A leucine in one helix of the target, a putative bacterial pre-16S rRNA nuclease, lay at the heart of the site, where hydrophobic side chains from the first and second binding loops of a nanobody converged on it. All structures and binding outcomes described here came from computational prediction, and none was measured in an experiment.

The target sequence was: MSVETERTYLGIDYGSRRIGVAKSDPTGLIASALTTLEVRSWRQAIGRLRELIAEYAPRGVVVGYPLHASGEPSAKCEEVEHFIGKLSEVYDGPVYRMDERYSSEEAQQVIHAHGKKAGRDKKRIDRLAAVIILQRFLDERRQS

The starting nanobody, 112 residues long, was: EVQLVESGGGLVQAGGSLRLSCVASGITISGRLLAWYRQPPGNERDWVATILGDDLFYADSVKGRFTVSRDNAKNTLYLQMNSLEPEDTATYYCWDYATKIWGQGTLVTVSS

A model of the two together, with the target as the first chain:
């Protein structure tokens, strides 16, 4: 491939039972859905993610970070930090935390509109959340 | 240059059907987050449906009546609208989340 530097990133919407995964194109501009991992433990989650990391060789992994509107960490932030710690044991590239407090109005509307649930619809919502997390990260890097 | 061009709108009687098209250029629609929105006369824009890869999402007001699909070979997003009601009267827009680009819109008028 002739791209000078590949900028493939993985985006993660972490949950204890389901993990939404997105990936970027090699230029690091566009996020798309990849998969939802159904897991029963953090060990299974990390094992499944090792396979994806080996396959896509990302330049970085971006994880959603659910701060309270006040800027203080939520209880979910502790779960995310534990996950990031374990991920860093098997992935030596950078892991980025993506602040979810100030999602764009369009992204919030899309998430809110899809908030209605049926049991079998949960995995696609996880994939959507992962794409939104990753796309916002990619947008911010272009503007920095 | 990214462009989205909607077509297929028109006047239709209640209970009828229409299929809207959104032809994309400057992007490949495969795998992308794409959506249909509508703006009823004198009102704000409302979300209608979303496609993300193979995942389909619908607003409650259109669920069961509208179907979103795509044809990757034609780089075109579709909205099949069945059992149309006067409340479906609006200008319909397609939208690409990643670029934030909107189409120009196509007007659908549902008469009683």
């Amino acid at each position: 491939m002739s791209v000078e530097t590949e900028r493939t990133y993985l985006g993660i919407d972490y949950g204890s039972r389901r993990i939404g995964v997105a990936k970027s194109d090699p230029t690091g501009l566009i996020a798309s859905a990849l998969t939802t991992l159904e897991v029963r433990s953090w060990r299974q989650a990390i094992g499944r993610l090792r396979e994806l990391i080996a396959e896509y060789a990302p330049r970085g992994v971006v994880v959603g970070y659910p701060l309270h509107a006040s800027g203080e960490p939520s209880a979910k932030c502790e779960e995310v930090e534990h996950f990031i710690g374990k991920l860093s044991e098997v992935y030596d590239g950078p892991v980025y935390r993506m602040d979810e407090r100030y999602s764009s109005e369009e992204a919030q509307q899309v998430i809110h509109a899809h908030g209605k649930k049926a049991g079998r619809d949960k995995k696609r919502i996880d994939r959507l959340a992962a794409v939104i997390i990753l796309q916002r990260f990619l947008d911010e890097r272009r503007q920095s | 240059e990214v462009q989205l061009v909607e077509s297929g709108g028109g006047l239709v009687q209640a209970g009828g059907s229409l299929r809207l098209s959104c032809v994309a250029s400057g992007i490949t629609i495969s795998g992308r987050l794409l959506a249909w929105y509508r703006q009823p006369p004198g009102n704000e824009r409302d979300w209608v449906a979303t496609i993300l890869g193979d995942d389909l999402f619908y607003a409650d007001s259109v669920k069961g009546r509208f179907t979103v699909s795509r044809d990757n070979a034609k780089n075109t997003l579709y909205l099949q609208m069945n059992s149309l009601e006067p409340e479906d009267t609006a200008t319909y827009y397609c939208w690409d989340y990643a670029t934030k680009i909107w189409g120009q819109g196509t007007l659908v008028t549902v008469s009683s």

Residues were numbered sequentially along each chain, without an antibody numbering scheme. The central leucine was target L128, approached by binder L33 from CDR1 and by L52 and F57 from CDR2. Each trial made one replacement in the binder and was compared with the reference, the best design up to that point.

The first trial, Y97F, removed the hydroxyl from a CDR3 tyrosine that rested against target A107, I132 and Q135. The variant ranked far lower than the starting design, and no reliable binding arrangement emerged. The hydroxyl may have helped a large ring fit beside polar groups, but the tyrosine had shown no hydrogen bond to the target, so its contacts left the loss unexplained.

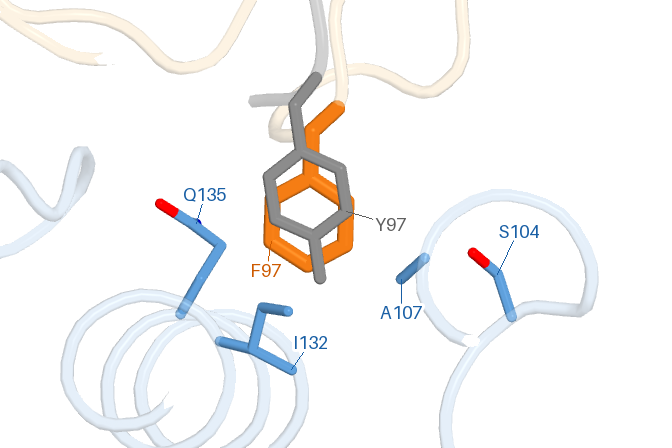
Y97F beside target A107, I132 and Q135, with the old side chain in gray, the new one in orange and target residues in blue. Here and below, any dashes link polar atoms that lie close in one sampled model; the text follows the consensus of the predictions, so the two can differ.

Y97Q exchanged the same ring, with its contacts to target A107, I132 and Q135, for a flexible amide. This replacement was expected to hurt. The glutamine kept only the contact with Q135. Elsewhere, binder F57 gained target I125, while binder D60 lost its salt bridge to target K116. A polar side chain was probably a poor cover for the hydrocarbon surface of I132.

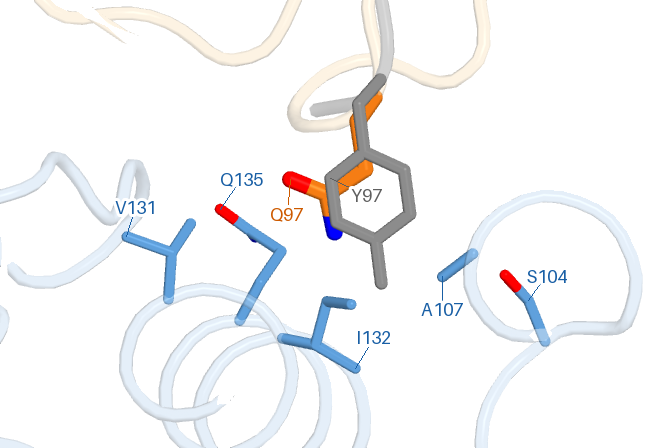
Y97Q with target A107, V131, I132 and Q135.

In CDR2, D55E added a methylene to an aspartate that lay against target R124 and formed a salt bridge with target R127. The result was expected to be a much weaker binder, and it could not be placed on the target with confidence. Since the charge was unchanged, the likely difficulty was geometry: a longer side chain would move the carboxylate or disturb the loop carrying it.

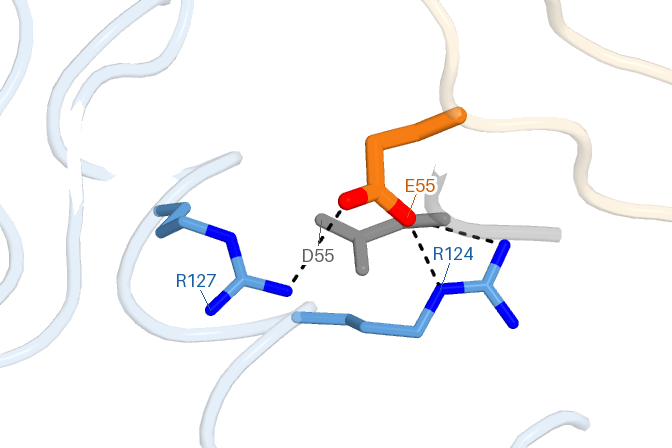
D55E near target R124 and R127.

Y97L put a branched aliphatic side chain in place of the CDR3 tyrosine touching target A107, I132 and Q135. It ranked higher and became the reference. The leucine gave up A107 but kept I132 and Q135, and new contacts appeared in the framework. Binder Y37 leaned on target E105 and hydrogen-bonded to its backbone, and binder R45 formed a backbone hydrogen bond with target Q108. Leucine plausibly preserved the nonpolar contact with I132 while letting the framework settle against the neighboring helix.

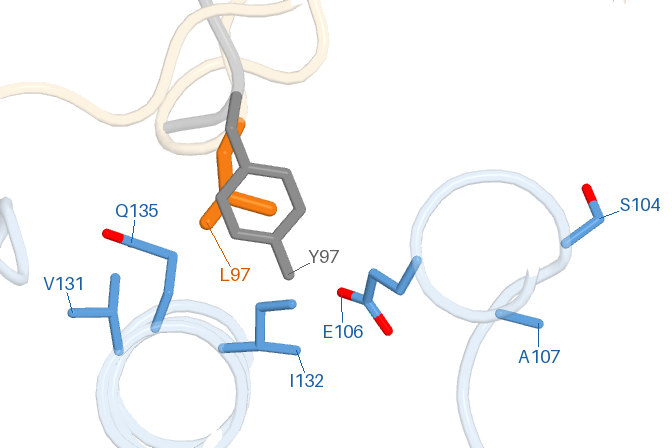
Y97L among target E106, A107, V131, I132 and Q135.

Next door, A98I enlarged a CDR3 alanine that, in the new reference, made a backbone hydrogen bond with target R142. The change was predicted to destabilize the complex severely, and the nanobody found no well-defined position. Such a bond depends on close approach of the main chain, which a bulky side chain branched at its first carbon may have obstructed.

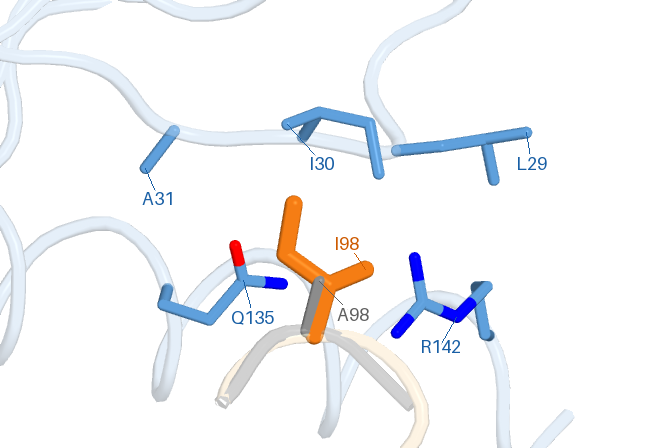
A98I, laid onto the earlier design's pose, with target I30, A31, Q135 and R142.

R32L replaced a CDR1 arginine that only grazed target I30, a loop residue. The variant ranked lower. Its leucine did pack against I30, so a fuller hydrophobic contact was not enough to improve the design. The contacts did not account for this, although arginine may simply have been better suited to a partly exposed position.

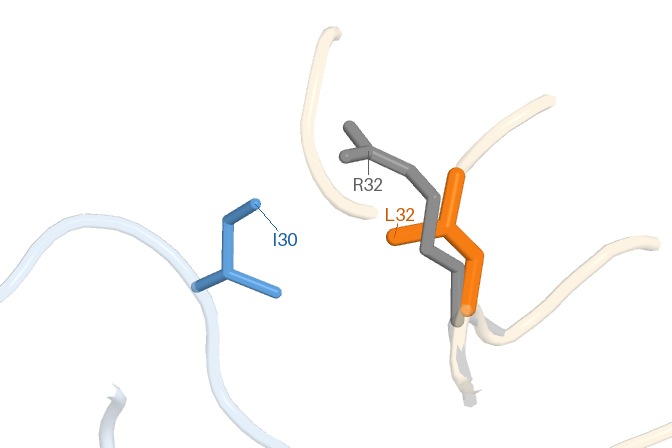
R32L next to target I30.

F57L removed the aromatic ring that CDR2 laid across target R124, I125 and L128. It was predicted to be very harmful, leaving no dependable model of the complex. Leucine is hydrophobic too, but it probably could not reproduce the broad, flat face that spanned two aliphatic residues and the side of an arginine.

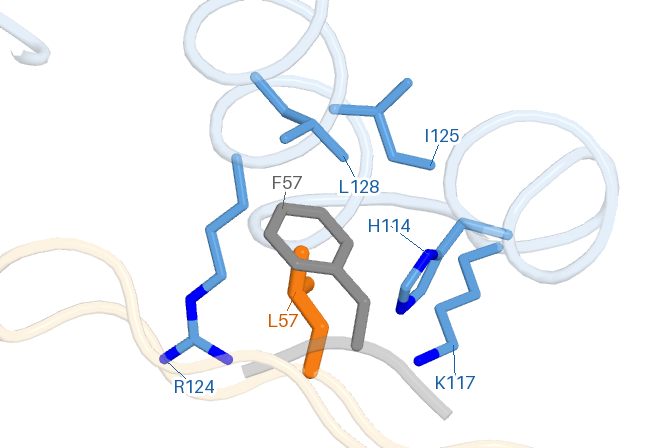
F57L with target R124, I125 and L128.

F57Y kept that ring, which had covered target R124, I125 and L128, and added a hydroxyl at its tip. This design also ranked far lower, with its placement on the target uncertain. Aromatic character alone was evidently insufficient. The hydroxyl may have lacked room, or been buried without a hydrogen-bonding partner.

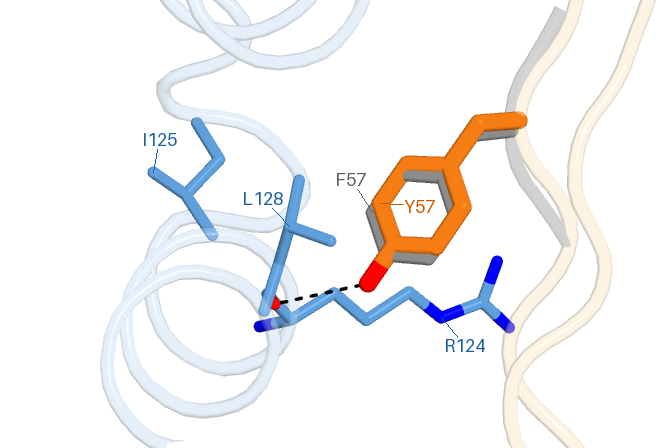
F57Y with target R124, I125 and L128.

D55Q substituted a longer, neutral amide for the aspartate that touched target R124 and paired with target R127. The replacement was expected to hurt greatly, and no convincing complex was obtained. Glutamine could not form the salt bridge, but glutamate had fared badly even with the charge intact. Both results suggested a need for the short reach of aspartate, while leaving open how much the charge itself contributed.

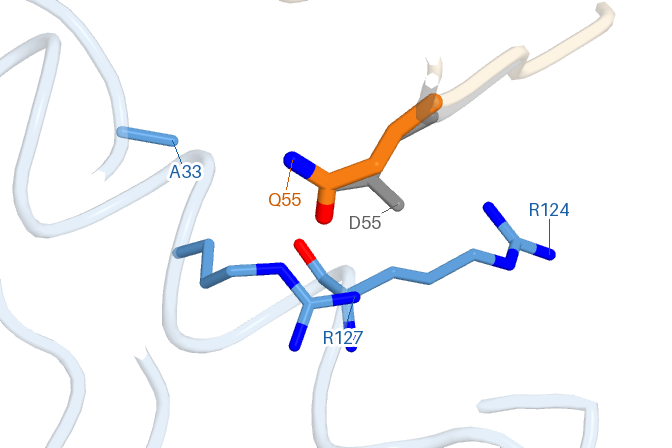
D55Q, superimposed on the earlier design's pose, with target A33, R124 and R127.

L97H introduced a polar ring where the reference leucine met target I132 and Q135. The variant was expected to be a weaker binder. Histidine reached the same residues, but the nanobody shifted. Binder Y37 lost its packing on target E105 and its hydrogen bonds to the E105 backbone and to Q109, moving to E106 instead, while binder W47 and F57 picked up target V110. The cost therefore seemed to arise in the framework, some way from the replacement.

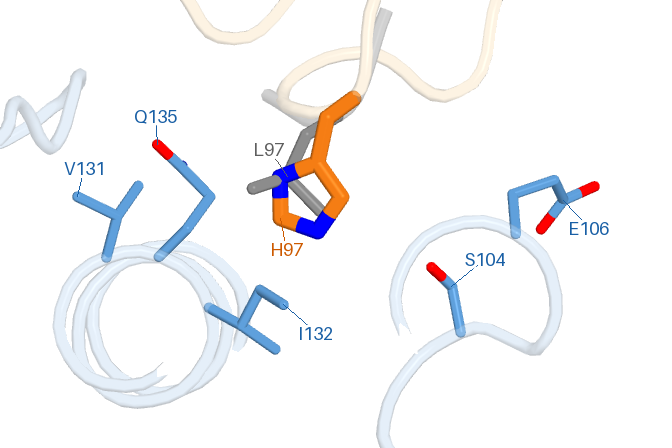
L97H near target E106, V131, I132 and Q135.

T99S took a methyl group from a CDR3 threonine that had no lasting contact with the target. It was predicted to be helpful and was carried into the reference alongside L97. The serine made no lasting contact either, so the interface offered no direct explanation. Removing the branch may have eased the conformation of the loop that presented L97 and A98.

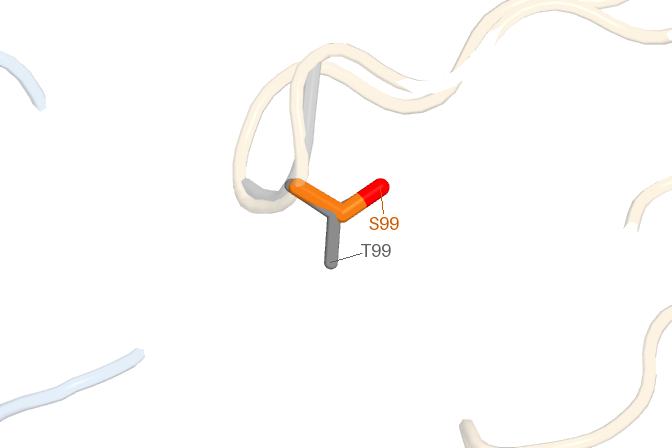
T99S, with no target residue close enough to be drawn.

S30D placed a negative charge in CDR1, at a serine that did not steadily touch the target. The design ranked higher and became the reference, now carrying Y97L, T99S and S30D. The aspartate likewise stayed clear of the target. An effect on loop shape or on longer-range electrostatics was conceivable, but the contacts gave evidence for neither.

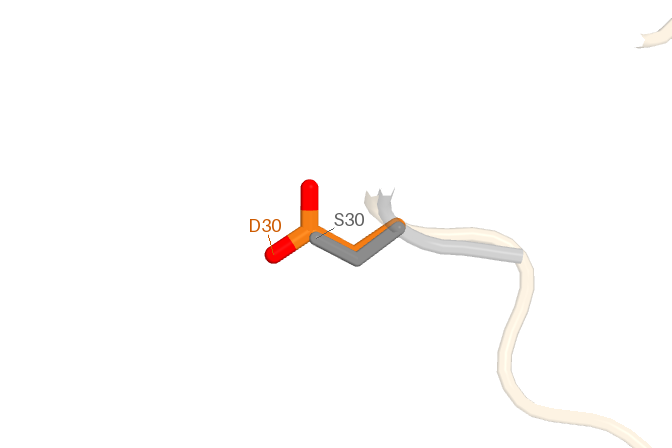
S30D, with no target residue within drawing range.

L97F tested phenylalanine in this altered background, replacing the leucine that lay against target I132 and Q135. It was predicted to destabilize the complex greatly. The ring kept both contacts, yet the binder moved much as it had with histidine. Binder Y37 left target E105 and Q109 for E106, where it packed and hydrogen-bonded to the backbone, and binder W47 met target V110. With tyrosine, histidine and phenylalanine all behind leucine, a rigid ring here appeared to work against the preferred seating of the framework.

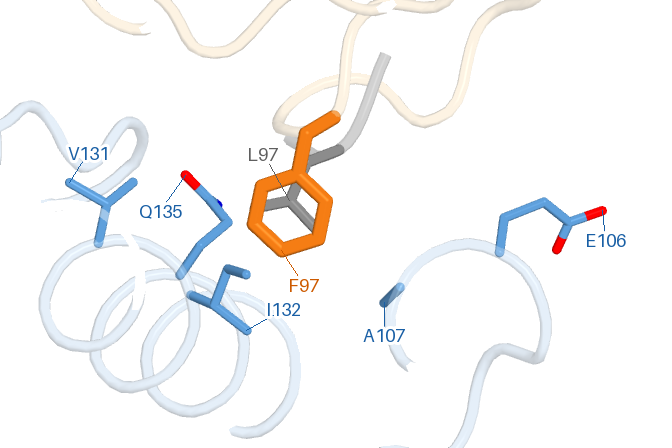
L97F among target E106, A107, V131, I132 and Q135.

L52I moved the branch point of a CDR2 leucine nestled against target A33, in a strand, and the helical L128 and V131. The variant ranked far lower, and its binding mode was unresolved. The two residues have the same size and similar hydrophobicity, so shape was the probable cause. Branching nearer the backbone may have crowded the loop or kept the side chain from filling the space between strand and helix.

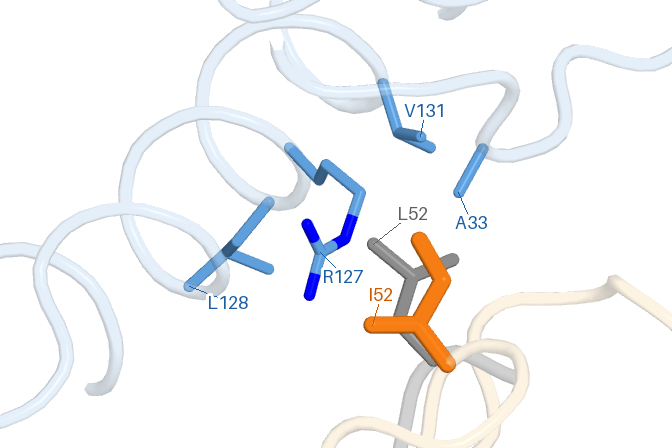
L52I with target A33, R127, L128 and V131.

F57A cut the phenylalanine covering target R124, I125 and L128 down to a methyl group. It was expected to be a far weaker binder and gave no trustworthy arrangement with the target. Alanine presumably left most of that surface uncovered. Together with the leucine and tyrosine variants, it pointed to a position demanding both the area and the wholly nonpolar character of a phenyl ring.

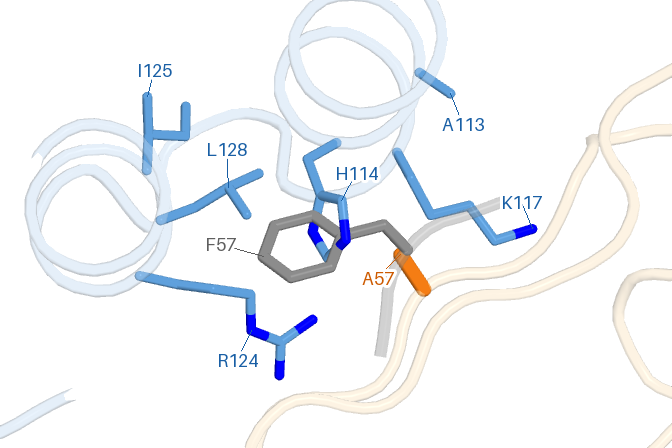
F57A with target H114, R124, I125 and L128.

The best design overall combined Y97L, T99S and S30D. It ranked far higher than the starting nanobody, and its interface was predicted with confidence.

Its sequence was: EVQLVESGGGLVQAGGSLRLSCVASGITIDGRLLAWYRQPPGNERDWVATILGDDLFYADSVKGRFTVSRDNAKNTLYLQMNSLEPEDTATYYCWDLASKIWGQGTLVTVSS

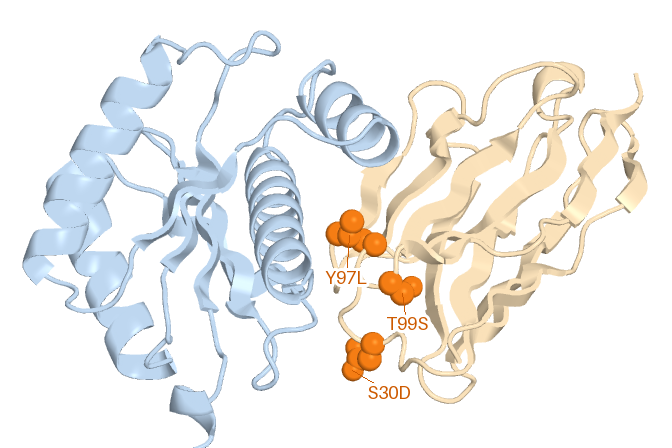
The whole final complex, with the target in pale blue, the binder in pale orange and the side chains that differ from the start as orange spheres.

The predictions favored a closely fitted CDR2 on the target helix bearing L128. That meant leucine at binder position 52 against target A33, L128 and V131, phenylalanine at 57 across target R124, I125 and L128, and aspartate at 55 paired with target R127. In CDR3 they favored a compact aliphatic leucine at 97 against target I132 and Q135, and a small alanine at 98, with its backbone bond to target R142. Serine at 99 and aspartate at 30 were preferred for reasons the contacts did not reveal.

The framework completed the modelled interface along the target helix running from E105 to H112. Binder Y37 and T50 hydrogen-bonded to target Q109, binder W47 lay against target Q108, Q109 and H112, and binder Y37, W95 and W102 gathered around target E105. These positions were never varied, so their side-chain requirements remained untested.

The predictions argued against rings or glutamine at binder position 97, isoleucine at 98, longer side chains at 55, and leucine in place of arginine at 32. Above all, they disfavored seemingly conservative exchanges in CDR2, where an added methylene, an added hydroxyl or a shifted branch was each expected to weaken binding sharply.